# Reading a nanobody interface on EspG, one swap at a time

How does a binder hold a surface that is both strongly charged and greasy? This site on EspG, the ESX secretion-associated protein from Actinomycetes, poses that problem. Arginines stud its helices and strands, with a few acids nearby, while leucine, valine, methionine and phenylalanine side chains lie between them. A binder needs acids where they can pair with arginine and nonpolar groups where the surface is oily, and the two kinds of spot sit close together.

The binder is a nanobody, a single antibody domain that reaches its target mostly through three loops, CDR1 to CDR3. Both the structures and the verdicts here are computed: each outcome reflects a predicted interface score, and no affinity has been measured.

Target sequence: MVASYSNYGTPFQDIPRELEAAEQRCRDRGLIRFGGKVVDELQELLSIYSRTSVEYDLRFSAKKGTELRAAVCRSGDSAVRTVVDGDRVLLDPVRPSDLIPAIVGVLPQHPPAKIRPPINVDLAEMRAAMADVRRRGVEDDRAIEEAVRARGVNVSAFRRVNQLLSGPRLGLGELGVTIWDERGKEHRGEQTIRIIDLPAGRTAVYNSGTQRMFAGADLGTFNRVLSELTKQTQRQAAWEYQY

Starting nanobody sequence: EVQLVESGGGLVQPGGSLRLSCAASGRTDSISIMAWFRQAPGQEREFVAGINYSGDNTLYADSVRGRFTNSRDNSKNTLYLQMNSLRAEDTAVYYCAAEEPFFKIIEAHDGFYDYWGQGTLVTVSS

Predicted structure:
Amino acid sequence: MVASYSNYGTPFQDIPRELEAAEQRCRDRGLIRFGGKVVDELQELLSIYSRTSVEYDLRFSAKKGTELRAAVCRSGDSAVRTVVDGDRVLLDPVRPSDLIPAIVGVLPQHPPAKIRPPINVDLAEMRAAMADVRRRGVEDDRAIEEAVRARGVNVSAFRRVNQLLSGPRLGLGELGVTIWDERGKEHRGEQTIRIIDLPAGRTAVYNSGTQRMFAGADLGTFNRVLSELTKQTQRQAAWEYQY
Amino acid sequence: EVQLVESGGGLVQPGGSLRLSCAASGRTDSISIMAWFRQAPGQEREFVAGINYSGDNTLYADSVRGRFTNSRDNSKNTLYLQMNSLRAEDTAVYYCAAEEPFFKIIEAHDGFYDYWGQGTLVTVSS
Repeated sequence: MVASYSNYGTPFQDIPRELEAAEQRCRDRGLIRFGGKVVDELQELLSIYSRTSVEYDLRFSAKKGTELRAAVCRSGDSAVRTVVDGDRVLLDPVRPSDLIPAIVGVLPQHPPAKIRPPINVDLAEMRAAMADVRRRGVEDDRAIEEAVRARGVNVSAFRRVNQLLSGPRLGLGELGVTIWDERGKEHRGEQTIRIIDLPAGRTAVYNSGTQRMFAGADLGTFNRVLSELTKQTQRQAAWEYQY
Repeated sequence: EVQLVESGGGLVQPGGSLRLSCAASGRTDSISIMAWFRQAPGQEREFVAGINYSGDNTLYADSVRGRFTNSRDNSKNTLYLQMNSLRAEDTAVYYCAAEEPFFKIIEAHDGFYDYWGQGTLVTVSS
């Protein structure tokens, strides 16, 4: 059973408004031709949003910073990245093969945590361990570790996760996927990838099957995890079609 | 799988009070952190209050501290938000959220919550 994330929307649910504001700034600077026609390059980028087949979206907040929002959208052989940082909106053409490096590249610099291989903890066994502890009425760390061991969860992995997550949050983010099927129906990925900037390094948190995964958030990790999430979302869309 | 259903929203005058409830059902025996978020029209969803399983650790957004009280009844799998001294800026859809048992720290970021309710509308108006 796949654990699901509730997703309240994309970081760019304001994309049409942000694009409209950017268009107005282009008009103010004389980039719009007589008769209200936008320059060809901007019109082409804007048209990608109306025909998007794949979108990756990112939200990221440093502790003392404005929330950074970004999306990359693909339509056929064209792709665009939009970055909203406070009052600024940046539009960049992107190669359709580079969606993931393009969206990940928006993140502020922070070294990936040195987690190799990823740490995994079984969600079902962890839930069972916590239920055991609560039945006993004693929830100190020792009782939790004993219950974790009794359920066959790797105690060393559990301790590493606890230690990793005990540090201050220097930044928090969320990276998601949306696809549109051949009928134009939107399908949101069942989870987002959580991004936590910790003193130990940038950590990605996501589910793989029944396992909660903790990995150093380097480009290789994002490529693998987002690609798998995209495939899962495509399979979900195909399943709904058969209904 | 866990389902969360909020109730108790409605129309109230400034200075008034409301009590929101969130009933959890399904596989609730391992839910650890529960929280309230809210979203006003045209705004991002924001953290309101969070509480751990035992109820001995709570966190409040600065904008509601001292006016709102978060509590839970584990025997009924229900989360409560007592809202006092309500203001116009408290008008929003209020969401209940819950997370898996791995995180000991109550997070104010909505991306850390695994389960969400559909929301209940609170309107504070003269």

Numbering runs sequentially along each chain, not by an antibody scheme. In the starting model, CDR3 does most of the work. Binder acids E100, D110 and D114 pair with target arginines, K104 pairs with target D141, and F102 sits among nonpolar target residues. Each mutant below is compared with the parent sequence, meaning the best design so far.

## H109F

What happens when H109, a CDR3 residue resting against target L172, becomes phenylalanine?

Result: The H109F mutant comes out behind in the prediction, so the parent sequence stays. The pose shifts, and F109 finds no lasting target contact. I105, I106 and F112 pick up new neighbors, but K104 loses its salt bridge with target D141 and S30 its backbone hydrogen bond to R134. Those losses may outweigh the gains, since an added aromatic ring helps little when it has nothing to rest on.

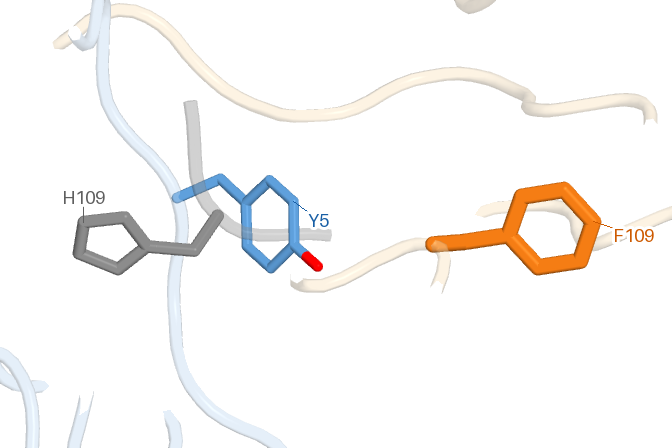
Close-up of H109F, with the old side chain gray, the new one orange and target residue Y5 blue, the old binder being laid onto the new pose. These views use one predicted model apiece and draw its polar contacts as dashes; the text counts only contacts that most of the models share.

## D110E

D110 in CDR3 forms a salt bridge with target R59. Does glutamate, with the same charge on a longer side chain, do the job as well?

Result: D110E is predicted to diminish binding, and the parent sequence is kept. E110 still pairs with R59 and also touches target Y8, so the local contacts don't account for the drop. The one recorded loss is elsewhere, the backbone hydrogen bond from S30 to R134. Perhaps the extra length suits this spot poorly.

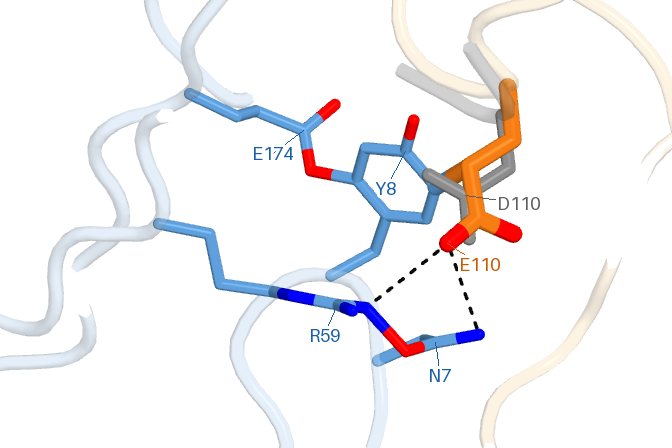
Close-up of D110E with target residues N7, Y8, R59 and E174.

## S30V + F102W

This mutant changes two loops at once. S30 in CDR1 touches target R127 and makes a backbone hydrogen bond to R134; F102 in CDR3 sits against V121, L123, M126 and R212. What do valine and tryptophan do in their places?

Result: The pair scores far below the parent sequence, which remains in place. The model no longer settles on a dependable placement, so there are no new contacts to interpret. Because the swaps came together, the blame can't be assigned to either one.

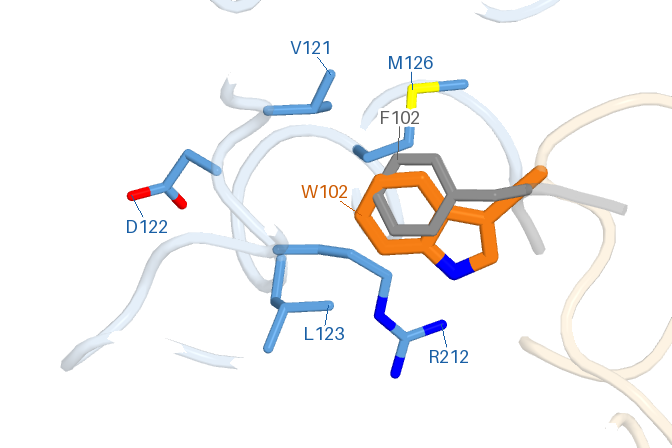
Close-up of the F102W swap with target residues V121, D122, L123, M126 and R212.

## G111D

G111 in CDR3 reaches target R194 through its backbone. Could an aspartate here add a useful negative charge?

Result: G111D is predicted to be strongly deleterious, and the parent sequence stands. The predicted placement becomes unreliable. Opposite charge near R194 evidently isn't enough; a likely reason is size, as glycine has no side chain and any replacement adds bulk.

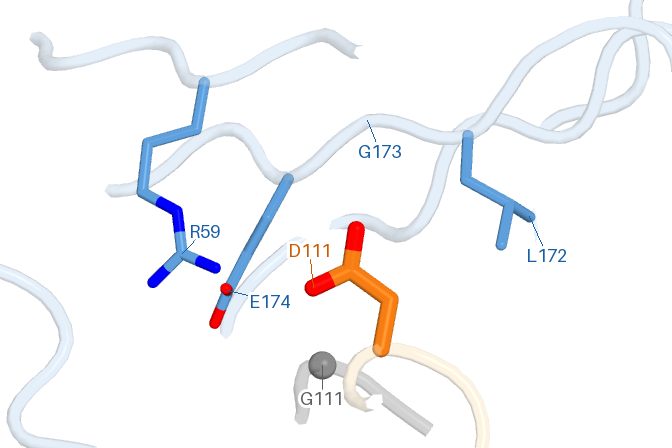
Close-up of G111D with target residues R59, L172, G173 and E174.

## I105E

I105 in CDR3 only grazes target L165, S166 and R169. Does trading its oily side chain for an acid matter?

Result: I105E is predicted to be neutral, and the parent sequence is retained. E105 makes no lasting contact, not even with R169, while F102 gains a touch on target F214. A side chain that contributes little to begin with can probably change its polarity at little cost.

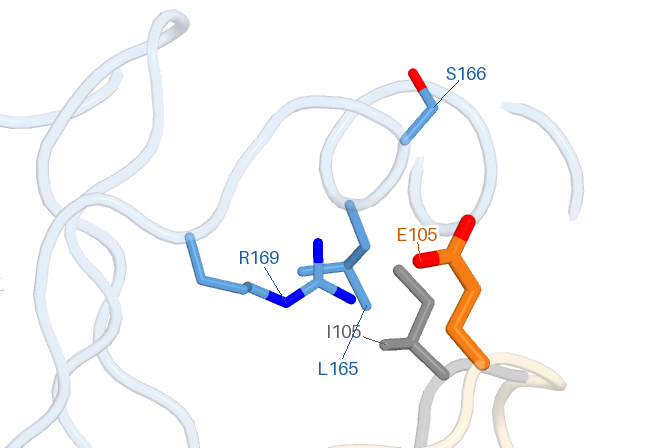
Close-up of I105E with target residues L165, S166 and R169.

## F102Q

Back to F102, this time alone. Can a polar glutamine replace the ring that rests on V121, L123, M126 and R212?

Result: F102Q is predicted to destabilize the complex badly, so the parent sequence doesn't change. The pose shifts, and Q102 keeps only R212, which it touches and hydrogen-bonds. The contacts with V121, L123 and M126 are gone, and one polar bond probably can't repay the loss of that nonpolar contact.

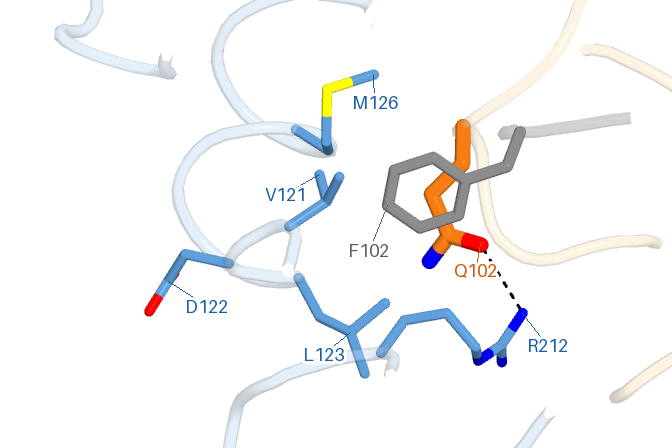
Close-up of F102Q with target residues V121, D122, L123, M126 and R212.

## S30Q

S30 in CDR1 is also tested alone. Does a longer polar side chain work beside R127 and R134?

Result: S30Q lands far below the parent sequence in the prediction and isn't carried forward. Its placement is too uncertain to read contacts from. Glutamine is polar like serine but considerably larger, so size is the likelier problem.

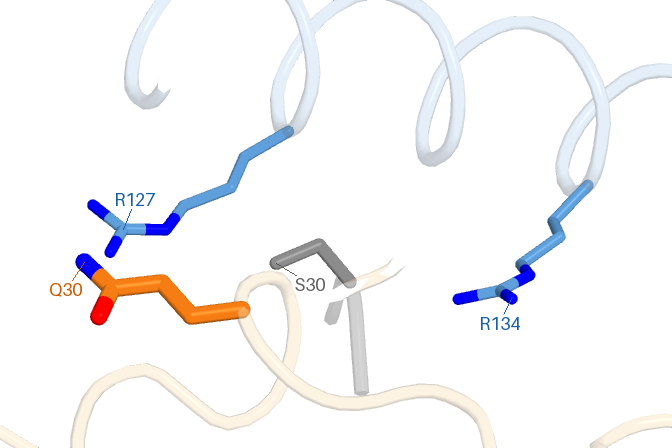
Close-up of S30Q, laid onto the earlier design's pose, with target residues R127 and R134.

## F102L

Does F102 need to be aromatic, or is any nonpolar side chain enough?

Result: F102L scores below the parent sequence, a plain loss though a smaller one than glutamine's, and it is dropped. L102 still rests on V121 and M126 but loses L123 and R212. Elsewhere, S30 loses its backbone hydrogen bond to R134, and E107 no longer rests against R169. Leucine keeps the oily character but lacks the broad aromatic ring, which may be why it only partly fills in.

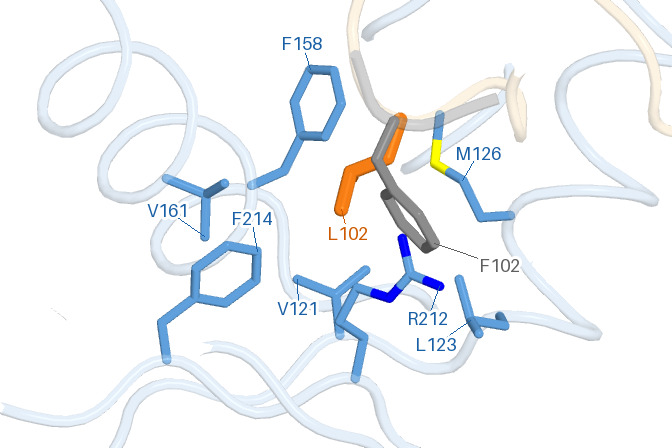
Close-up of F102L with target residues V121, L123, M126, F158, V161, R212 and F214.

## P101E

P101 in CDR3 touches target R127 and M130. With an arginine so near, is glutamate a good choice?

Result: P101E is predicted to be highly deleterious, and the parent sequence holds. The model gives no trustworthy placement for the mutant. The nearby arginine doesn't rescue it, perhaps because a charged group is poorly suited to the nonpolar surface around M130.

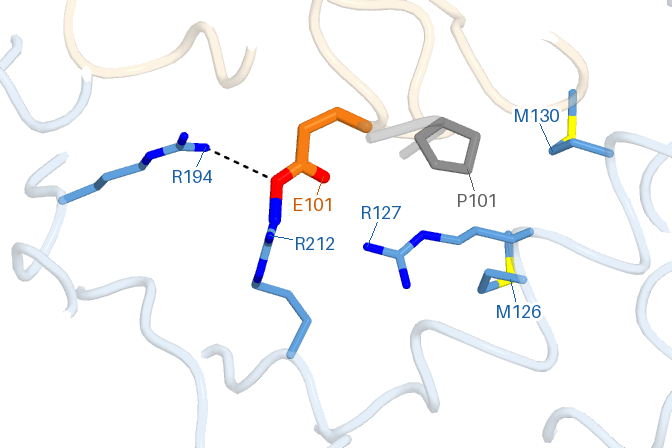
Close-up of P101E with target residues M126, R127, M130, R194 and R212.

## I105Q + H109F

H109F returns, now joined by glutamine at position 105. Does the partner change the picture?

Result: The double mutant comes out ahead in the prediction and becomes the new parent sequence. The pose shifts again, but F109 now rests against R59, S61, L172, G173 and E174, where H109 had touched only L172. Q105 still only skims the target, and S30 loses its backbone hydrogen bond to R134. H109F alone fell behind, so the gain belongs to the pair; I105Q has no trial of its own.

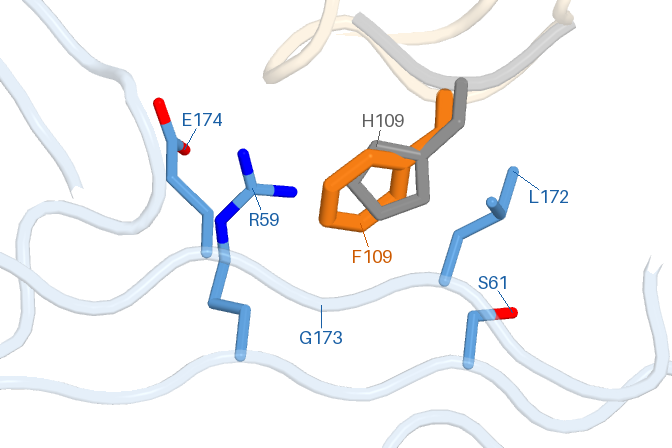
Close-up of the H109F swap with target residues R59, S61, L172, G173 and E174.

## Y53G

Y53 in CDR2 lies against target R134. What is left if its side chain is removed?

Result: Y53G is predicted to destabilize the complex severely, so the parent sequence remains. The pose moves. G53 and S54 make backbone hydrogen bonds to target E139, and N52 touches it too, but the contact with R134 disappears. D29 also leaves A131, and F109 leaves R59 and S61. The new hydrogen bonds probably can't replace the surface a tyrosine ring covers.

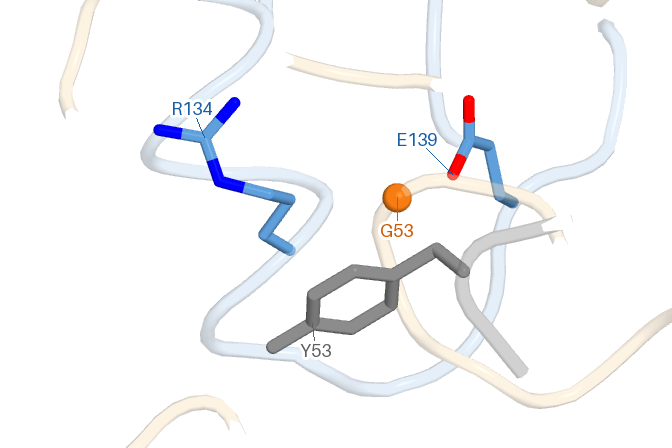
Close-up of Y53G with target residues R134 and E139.

## P101F

In the current parent sequence, P101 touches only target M130. Would a large aromatic side chain find more?

Result: P101F is predicted to boost binding and is carried forward. F101 rests against L123, M126 and R127, a wider footing than proline had. This comes despite D114 losing its salt bridge with R212. The likely benefit is more nonpolar surface facing L123 and M126, which also fits the poor showing of glutamate here.

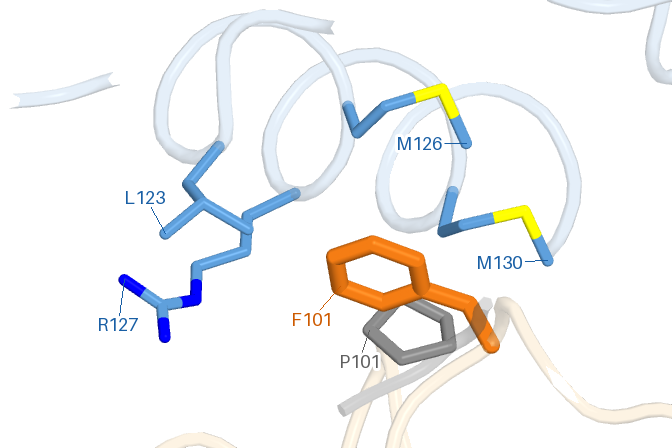
Close-up of P101F with target residues L123, M126, R127 and M130.

## F109S

F109 now spans R59, S61, L172, G173 and E174. How much depends on that ring?

Result: F109S falls far below the parent sequence, which is kept. S109 does little more than brush L172, and E107 loses its own contact with that residue. Serine is small and polar, so it probably can't cover the surface the phenylalanine did.

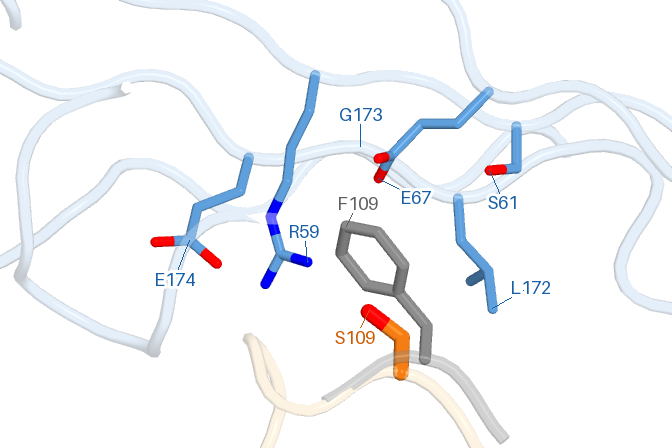
Close-up of F109S with target residues R59, S61, E67, L172, G173 and E174.

## E107I

E107 in CDR3 forms a salt bridge with target R169 and touches L172. What does isoleucine do, given that it can't carry the charge?

Result: E107I is predicted to be beneficial and becomes the new parent sequence. The salt bridge goes, I107 stays only loosely near R169 and L172, and F102 loses M126. In exchange, the backbones of Q105 and I106 hydrogen-bond to R169, and that of F112 to R194. These new bonds may compensate, though the contacts don't fully explain the gain.

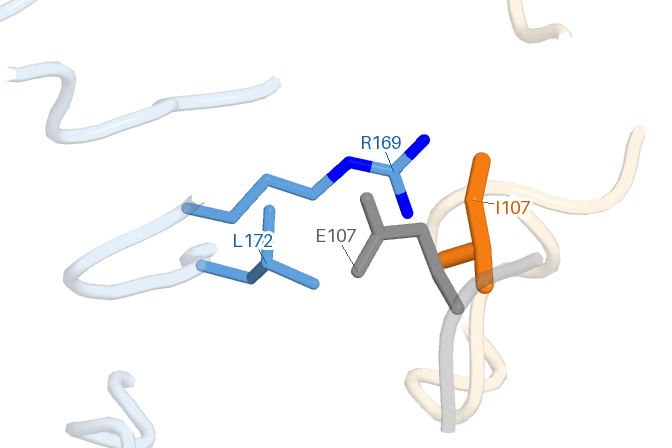
Close-up of E107I with target residues R169 and L172.

## D114N

D114 in CDR3 forms salt bridges with target R194 and R212. Is asparagine, similar in size but uncharged, an adequate stand-in?

Result: D114N is predicted to weaken binding, and the parent sequence is unchanged. Both salt bridges vanish, leaving N114 just within reach of R194. Y53 also loses E139, and G111 its backbone hydrogen bond to R194. The missing negative charge is the probable cause.

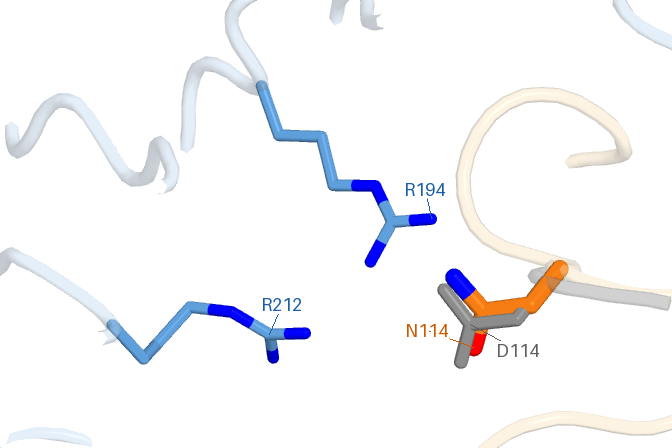
Close-up of D114N with target residues R194 and R212.

## The best design

The overall best is the E107I mutant, which carries I105Q, H109F, P101F and E107I together. It is predicted to be far better than the starting nanobody; whether it binds in reality is unknown.

Final nanobody sequence: EVQLVESGGGLVQPGGSLRLSCAASGRTDSISIMAWFRQAPGQEREFVAGINYSGDNTLYADSVRGRFTNSRDNSKNTLYLQMNSLRAEDTAVYYCAAEEFFFKQIIAFDGFYDYWGQGTLVTVSS

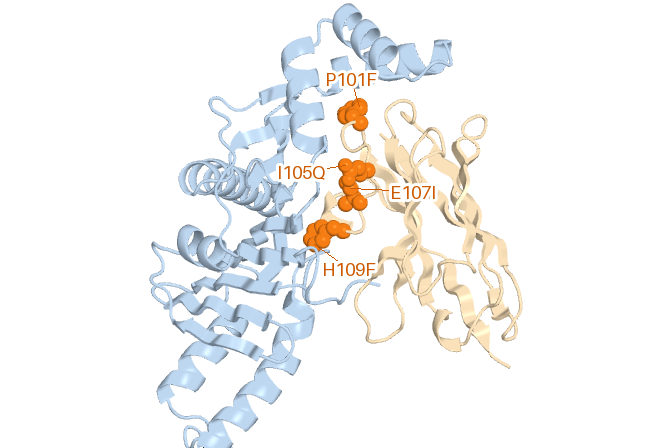
The whole final complex, with the target pale blue, the binder pale orange and the side chains that differ from the start shown as orange spheres.

## What this target wants from a binder

The predictions favor aromatic side chains in CDR3 over the oily parts of the site. Position 102 wants phenylalanine: leucine falls short and glutamine does much worse, while tryptophan was seen only alongside S30V. Position 101 favors phenylalanine over proline, and glutamate fares badly. At 109, phenylalanine pays off together with I105Q but not by itself in the starting design, and serine later costs a great deal.

Charge matters at particular points. Aspartate is favored at 114, facing R194 and R212, and at 110, facing R59, where even glutamate loses ground. Yet the salt bridge from E107 to R169 proves dispensable in the prediction, so pairing every arginine with an acid isn't a safe rule. E100 and K104 also form salt bridges in the final model, but no swap tests them.

Some positions call for restraint. Glycine is favored at 111 and small serine over glutamine at 30, whereas 53 needs more than glycine, with tyrosine serving well. Position 105 tolerates glutamate, and probably matters less for its side chain.

The things to avoid, then, are polar or charged replacements at 101 and 102, added bulk at 111, and the loss of the ring at 53 or, in the improved design, at 109.